The target is a DUF1320 domain-containing protein from an Ignavibacteria bacterium: MYSSREDFDKVINNDDLAALTGEQGDESLFAAIESADSIIDGYLSSVCTVLPLVNVPPVIRQLSIDIGLYNLHTRVQFKDIPEWVSKKYDNAIKMLRSISKGELILPGIIPEERLSKIIIGSDEKRTFK

The starting binder is a nanobody of 124 residues: DVQLVESGGGLVHPGGSLRLSCAASGRTSSIFAMGWFRQAPGKDREFVAAILLDIDYTYYADSVQGRFTISRDNDKNSVYLQMNSLKPEDTAVYYCAALDTPSVYWDDDDVDYWGRGTQVTVSS

Folding the sequences together gives this model.
């Protein structure tokens, strides 16, 4: 998972989080994060061959938080999702689209073409040393 | 060339708040993203927060998530760091940083422009 319960404790108060997760508590939160991470991996798959990411950069953690928070709001029968939650989600998707098109460079991610050249033409021990 | 000028640093008690400002001037149309770093005495300079200027996407270091908010003013090419719930470990020189390349990677070597820094001291 790209984010954790502790990350959500920092961005939403405990009462609001409890209201969104209900009796299932952390089970509901982890499902929302897993769904968020699947969306992120879907976009990253065009620029990265090693997924899920092992070392999670701050931008990816933030994407997981923003999308996960949106997912939590959609699981309960609220008529309206708060505008700030929806805006963070919309901007997260815009960010992911820019990454998938190669318009933004992520830390620690090696393009599939470059990784393939390293693996095909040389000893694996030379990768990323 | 791009020039970055920080302001708003100072002394504040624990639990207090402070707002840092960074004004960009010069060839500001080339700036892709702006952000903040900090350097405490005897420590390496570390990433704090960033904002991508075209889509206003913001992200933060773990240590400041939920307490600090980065924002910007389109008309002035300025970014702000609202620092709430300040702790003694937030004491540092805070540096404005800018990227003119399309990257979300904020290592010291990848930053294109640095400000002079402004001191923030959190003391009980």
């Amino acid at each position: 998972m790209y984010s954790s319960r502790e990350d959500f404790d920092k961005v939403i108060n405990n009462d609001d989080l409890a209201a969104l997760t209900g009796e299932q508590g952390d089970e509901s939160l982890f499902a929302a994060i897993e769904s968020a991470d699947s969306i992120i991996d879907g976009y990253l798959s065009s620029v990265c061959t090693v997924l899920p990411l092992v070392n999670v950069p701050p931008v990816i953690r933030q994407l997981s938080i923003d999308i996960g928070l949106y997912n939590l709001h959609t699981r309960v029968q609220f008529k309206d999702i708060p505008e700030w939650v929806s805006k963070k989600y919309d901007n997260a998707i815009k960010m992911l689209r820019s990454i998938s098109k190669g318009e933004l460079i992520l830390p620690g991610i090696i393009p599939e073409e470059r990784l393939s050249k390293i693996i095909i033409g040389s000893d694996e021990k030379r990768t990323f040393k | 060339d791009v020039q970055l000028v920080e302001s708003g640093g100072g002394l504040v008690h624990p639990g207090g708040s402070l707002r840092l400002s960074c004004a960009a001037s010069g060839r500001t149309s080339s700036i892709f993203a702006m952000g903040w770093f900090r350097q405490a005495p005897g420590k390496d300079r570390e990433f704090v927060a960033a904002i991508l200027l075209d889509i206003d996407y913001t992200y933060y270091a773990d240590s400041v998530q939920g307490r600090f908010t980065i924002s910007r003013d389109n008309d002035k090419n300025s970014v702000y760091l609202q620092m709430n719930s300040l702790k003694p470990e937030d004491t540092a020189v805070y540096y404005c940083a800018a990227l003119d390349t399309p990257s979300v990677y904020w290592d010291d070597d990848d930053v294109d422009y640095w400000g002079r820094g402004t001191q923030v001291t959190v003391s009980s």

The site combines helical target residues, including Gln62, Asp66, Asn91 and Met95, with a largely hydrophobic loop from Glu103 to Gly108. The binder's CDR2 lies mainly against the helices, CDR3 runs along the loop, and framework residues reach target Lys10 and Val11. Numbering is sequential along each chain and follows no antibody scheme.

All structures and outcomes come from computational prediction, and none is confirmed by experiment. Each variant is compared with its parent, the best design so far.

## Variant 1: P102E/S103Y

With P102E/S103Y, the binder is predicted to hold the target far more loosely. In the parent's CDR3, Pro102 shares a backbone hydrogen bond with target Ile105, and Ser103 grazes the same loop. The variant cannot be placed reliably, and neither replacement can be blamed alone.

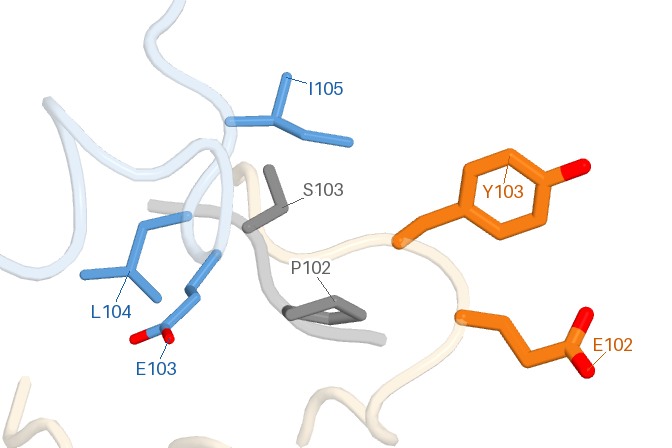
P102E/S103Y overlaid on the parent's pose, with old side chains gray, new ones orange, and target Glu103, Leu104 and Ile105 blue. Here and below, any dashes link polar atoms that lie close in one sampled model; some don't hold up in repeat predictions, and the text doesn't count them.

## Variant 2: Y59F

Relative to the parent, Y59F makes a far poorer predicted binder. Tyr59 in CDR2 rests against target Pro58, Val59 and Gln62. Phenylalanine lacks only the hydroxyl, yet no dependable complex emerges. The parent shows no hydrogen bond from that group, so its contacts do not explain the loss.

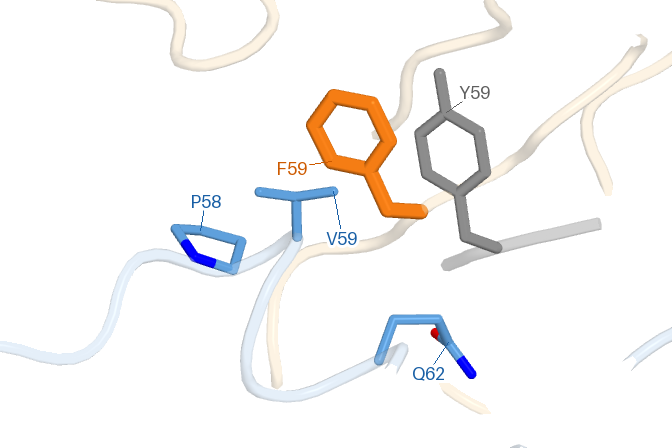
Y59F beside target Pro58, Val59 and Gln62.

## Variant 3: P102V/Y105W

Under P102V/Y105W, interaction with the target is expected to be strongly disfavored. Binder Tyr105 originally lies against target Pro107, a common pairing of rings. Enlarging it while removing the CDR3 proline leaves the binding geometry uncertain, and either change could be responsible.

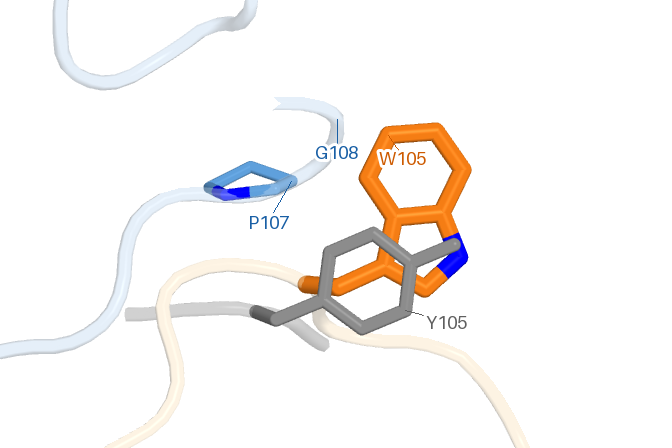
Y105W overlaid on the parent's pose, near target Pro107 and Gly108.

## Variant 4: P102D

Once P102D is made, the modelled interaction is severely undermined. Replacing binder Pro102 alone is thus enough to lose a credible complex. Aspartate could in principle keep the backbone bond to target Ile105, which suggests that proline contributes something more, perhaps loop shape.

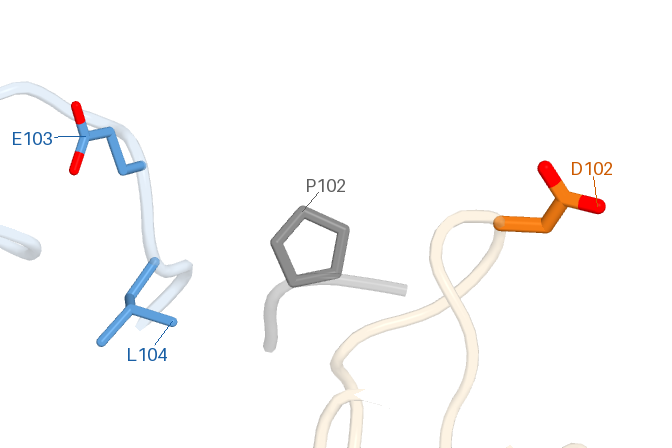
P102D overlaid on the parent's pose, near target Glu103 and Leu104.

## Variant 5: T58I

Under T58I, predicted affinity drops sharply. Thr58 in CDR2 only brushes target Gln62 and Lys88, and the variant finds no convincing placement. A larger, nonpolar side chain may fit poorly beside these polar residues.

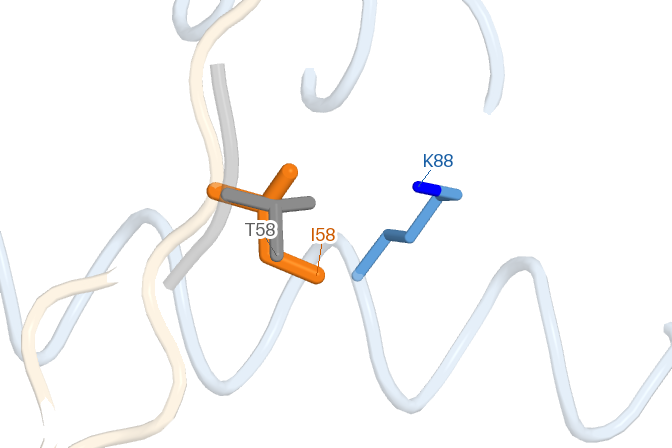
T58I overlaid on the parent's pose, near target Lys88.

## Variant 6: L52Q/I55W

Calculations indicate that L52Q/I55W strongly disfavors complex formation. Binder Leu52 and Ile55 both cover target Met95 in the parent, while the variant's contacts are unresolved. Added polarity at one position or added bulk at the other could disrupt this hydrophobic patch.

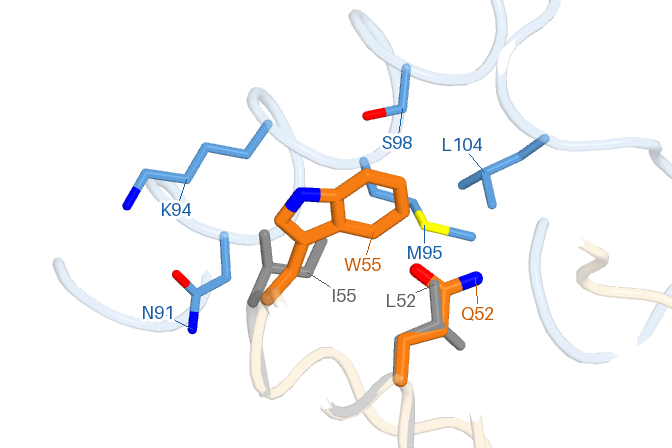
L52Q/I55W overlaid on the parent's pose, near target Asn91, Lys94, Met95, Ser98 and Leu104.

## Variant 7: P102G

With P102G, the binder is expected to bind much more loosely. No trustworthy arrangement replaces the one that pairs binder Pro102 with target Ile105. Glycine is the most flexible residue, so CDR3 may lose a useful restraint.

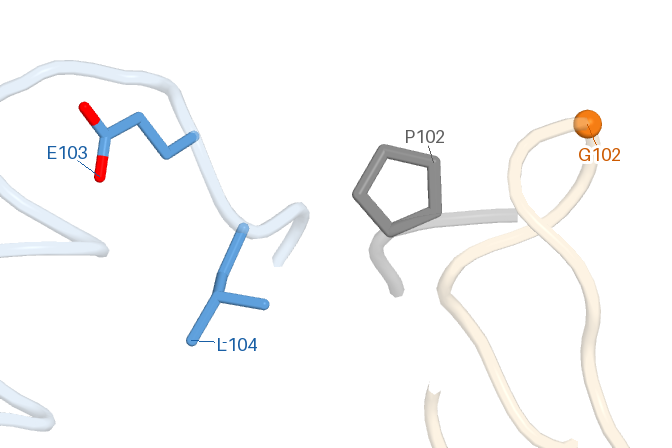
P102G overlaid on the parent's pose, near target Glu103 and Leu104.

## Variant 8: P102T

Compared with the parent, P102T gives a much poorer binder in the prediction, again without a reliable placement. Aspartate, glycine and threonine differ widely, yet each fails alone at binder position 102. The likely common cause is loss of the proline ring, which may hold the backbone ready to meet target Ile105.

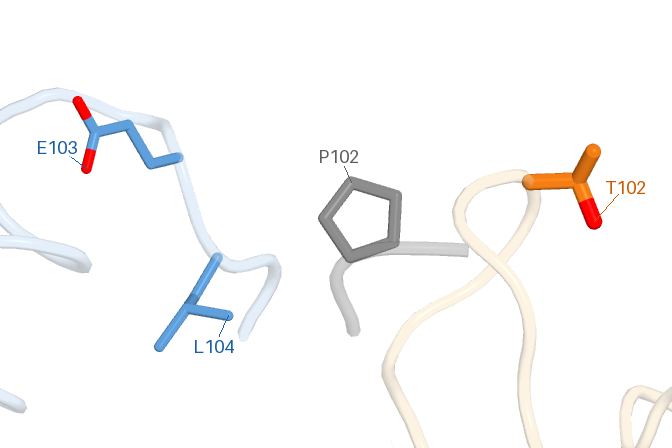
P102T overlaid on the parent's pose, near target Glu103 and Leu104.

## Variant 9: F32S

Under F32S, binding is predicted to be disfavored. Phe32 in CDR1 leans on target Leu104, and a small, polar serine probably cannot supply that hydrophobic contact. The variant's structure is too uncertain to confirm this.

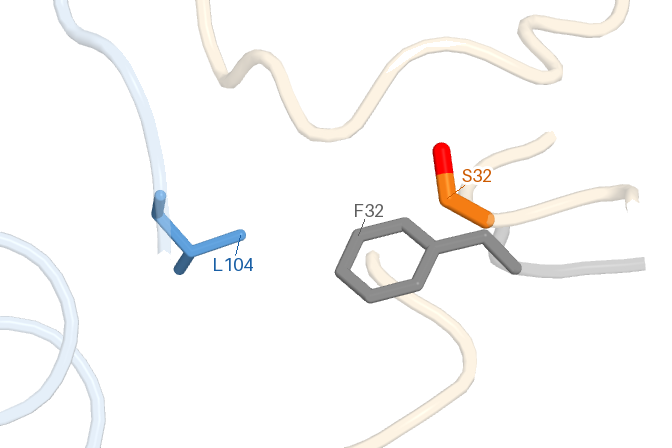
F32S beside target Leu104.

## Variant 10: S103T

Once S103T is made, the computed interaction stays about as it is in the parent. Binder Thr103 hydrogen bonds to the backbone of target Ile105, which serine only skims. Other contacts shift: binder Ile55, for example, gains packing against target Asn91 but loses it against Met95. Gains and losses may cancel, and the starting design remains the parent.

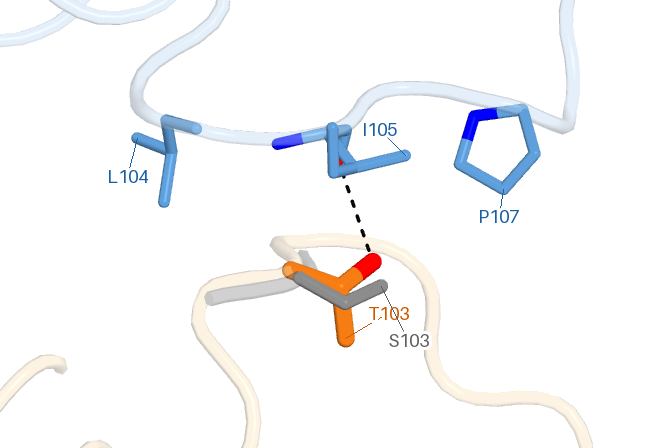
S103T beside target Leu104, Ile105 and Pro107.

## Variant 11: T58S/D107G

Under T58S/D107G, predicted affinity moves upward. Binder Ser58 has only a glancing contact with target Gln62, and CDR3 position 107 makes no lasting contact before or after. The benefit may be indirect, since binder Asp56 gains a backbone hydrogen bond to target Asn91 and binder Tyr57 settles against target Asp66. Neither replacement can be credited separately, and both are carried forward.

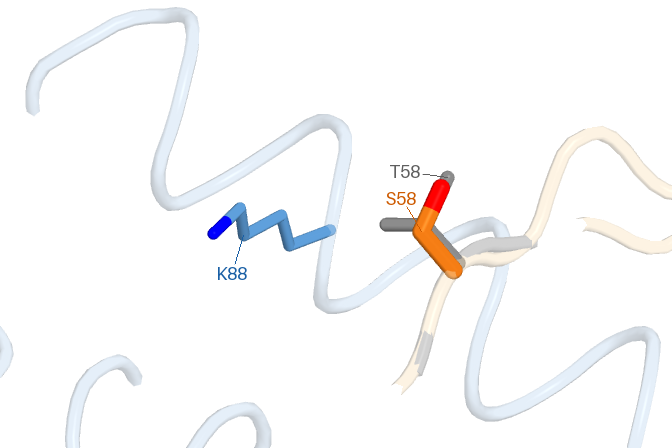
T58S beside target Lys88.

## Variant 12: L52I

Calculations indicate that L52I favors complex formation. Binder Ile52 keeps leucine's contact with target Met95 but gives up Leu104, while binder Ile55 gains packing against target Asn91 and Lys94. Branching closer to the backbone may help CDR2 seat on the helix. This variant becomes the parent.

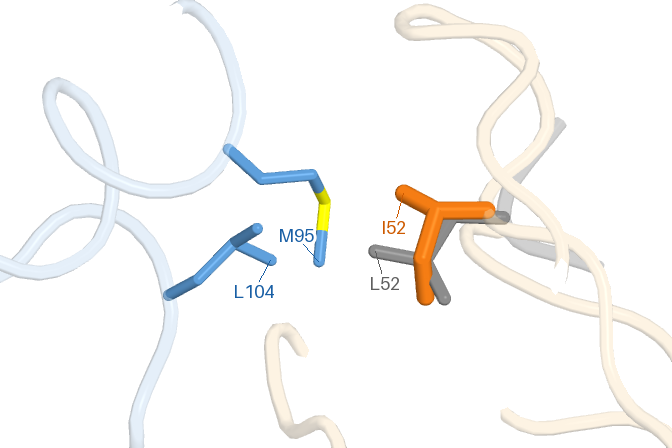
L52I beside target Met95 and Leu104.

## Variant 13: I55S/S103R

With I55S/S103R, the binder is modelled as binding far more loosely. Binder Ile55 lies against target Asn91, Lys94 and Met95, whereas Ser55 scarcely reaches Asn91. Binder Arg103 gains contact with target Pro107, but any benefit appears outweighed by the losses in CDR2.

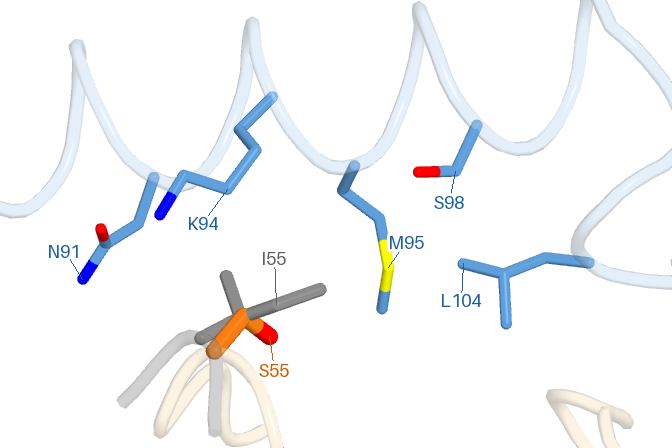
I55S beside target Asn91, Lys94, Met95, Ser98 and Leu104.

## Variant 14: I52V/D56Q

Relative to the parent, I52V/D56Q makes a roughly equivalent predicted binder. Binder Val52 still meets target Met95, and binder Gln56 keeps the bond to target Asn91. That bond uses the backbone, which may explain why the side chain can change. The parent is retained.

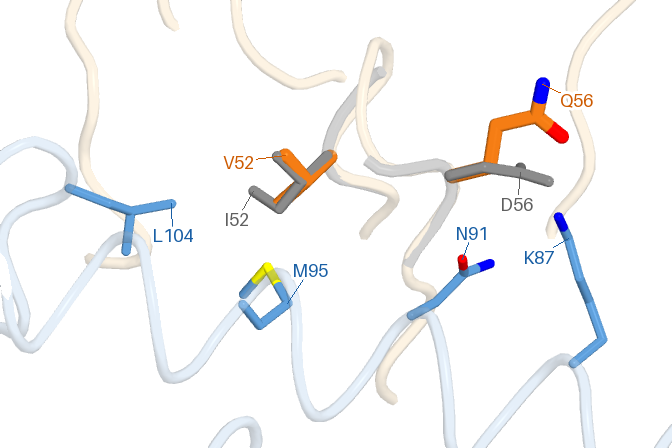
I52V/D56Q beside target Lys87, Asn91, Met95 and Leu104.

## Variant 15: I55S

Under I55S alone, interaction is expected to be heavily disfavored, so the damage does not require arginine at binder position 103. Serine loses isoleucine's packing and its backbone bond to target Asn91. Binder Asp56 also loses its bond to Asn91, and binder Tyr57 its packing against target Asp66. Ile55 therefore seems to brace this whole stretch of CDR2.

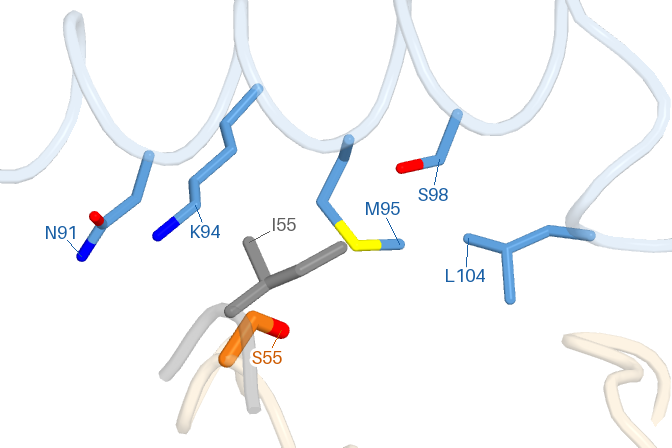
I55S beside target Asn91, Lys94, Met95, Ser98 and Leu104.

## Variant 16: S103N

Once S103N is made, the predicted interaction is strengthened. Where serine hardly engages the target loop, binder Asn103 rests on target Pro107. Binder Pro102 and Val104 also gain contact with target Leu104, and binder Tyr105 with target Pro57, suggesting a closer fit along CDR3. The replacement is carried forward.

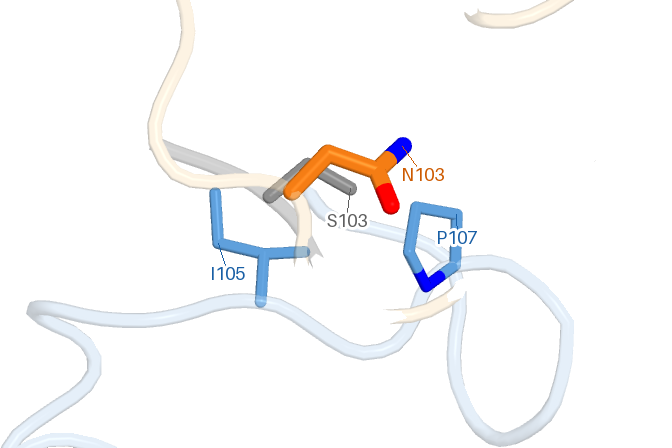
S103N beside target Ile105 and Pro107.

## Variant 17: Y57P

Under Y57P, computed affinity falls steeply. Binder Tyr57 nestles among target Gln62, Leu63, Asp66, Asn91, Ala92 and Met95, hydrogen bonding to Asp66 and to the backbone of Gln62 and Leu63. Proline offers neither the aromatic ring nor the hydroxyl and may distort CDR2. No well-defined complex is found.

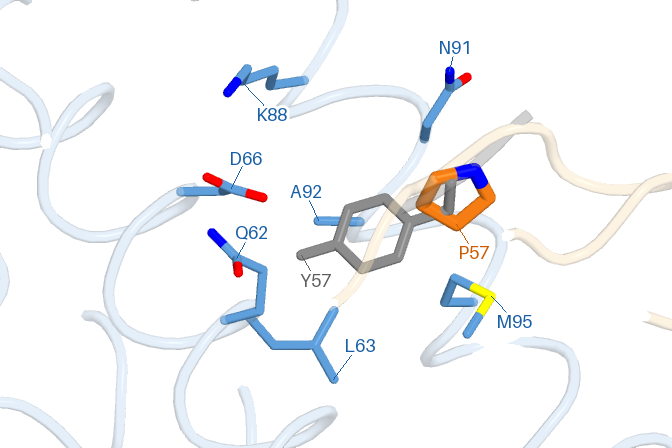
Y57P overlaid on the parent's pose, near target Gln62, Leu63, Asp66, Lys88, Asn91, Ala92 and Met95.

## What the target wants

The best design carries L52I/T58S/S103N/D107G and is predicted to bind far better than the start: DVQLVESGGGLVHPGGSLRLSCAASGRTSSIFAMGWFRQAPGKDREFVAAIILDIDYSYYADSVQGRFTISRDNDKNSVYLQMNSLKPEDTAVYYCAALDTPNVYWGDDDVDYWGRGTQVTVSS

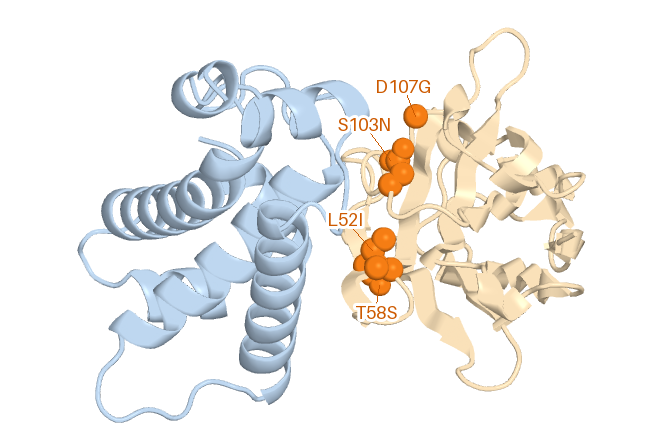
The final complex, with the target pale blue, the binder pale orange and the side chains that differ from the start as orange spheres.

Against the target's helices, the predictions favor a CDR2 with tyrosines at 57 and 59, isoleucine at 55, and a branched hydrophobic residue at 52 to meet target Met95. Isoleucine serves there, and valine does about as well when paired with Gln56. Serine at binder position 58 is favored together with glycine at 107.

Along the target's loop, they favor binder Pro102 and Val104 pairing backbones with target Ile105, binder Asn103 and Tyr105 against target Pro107, and binder Phe32 against target Leu104. The case for Val104 and Tyr105 rests on contacts, since neither is replaced alone.

The binder changes to avoid, by these predictions, are replacing Pro102, shrinking Phe32 or Ile55 to serine, putting isoleucine at 58 or proline at 57, and removing the hydroxyl of Tyr59.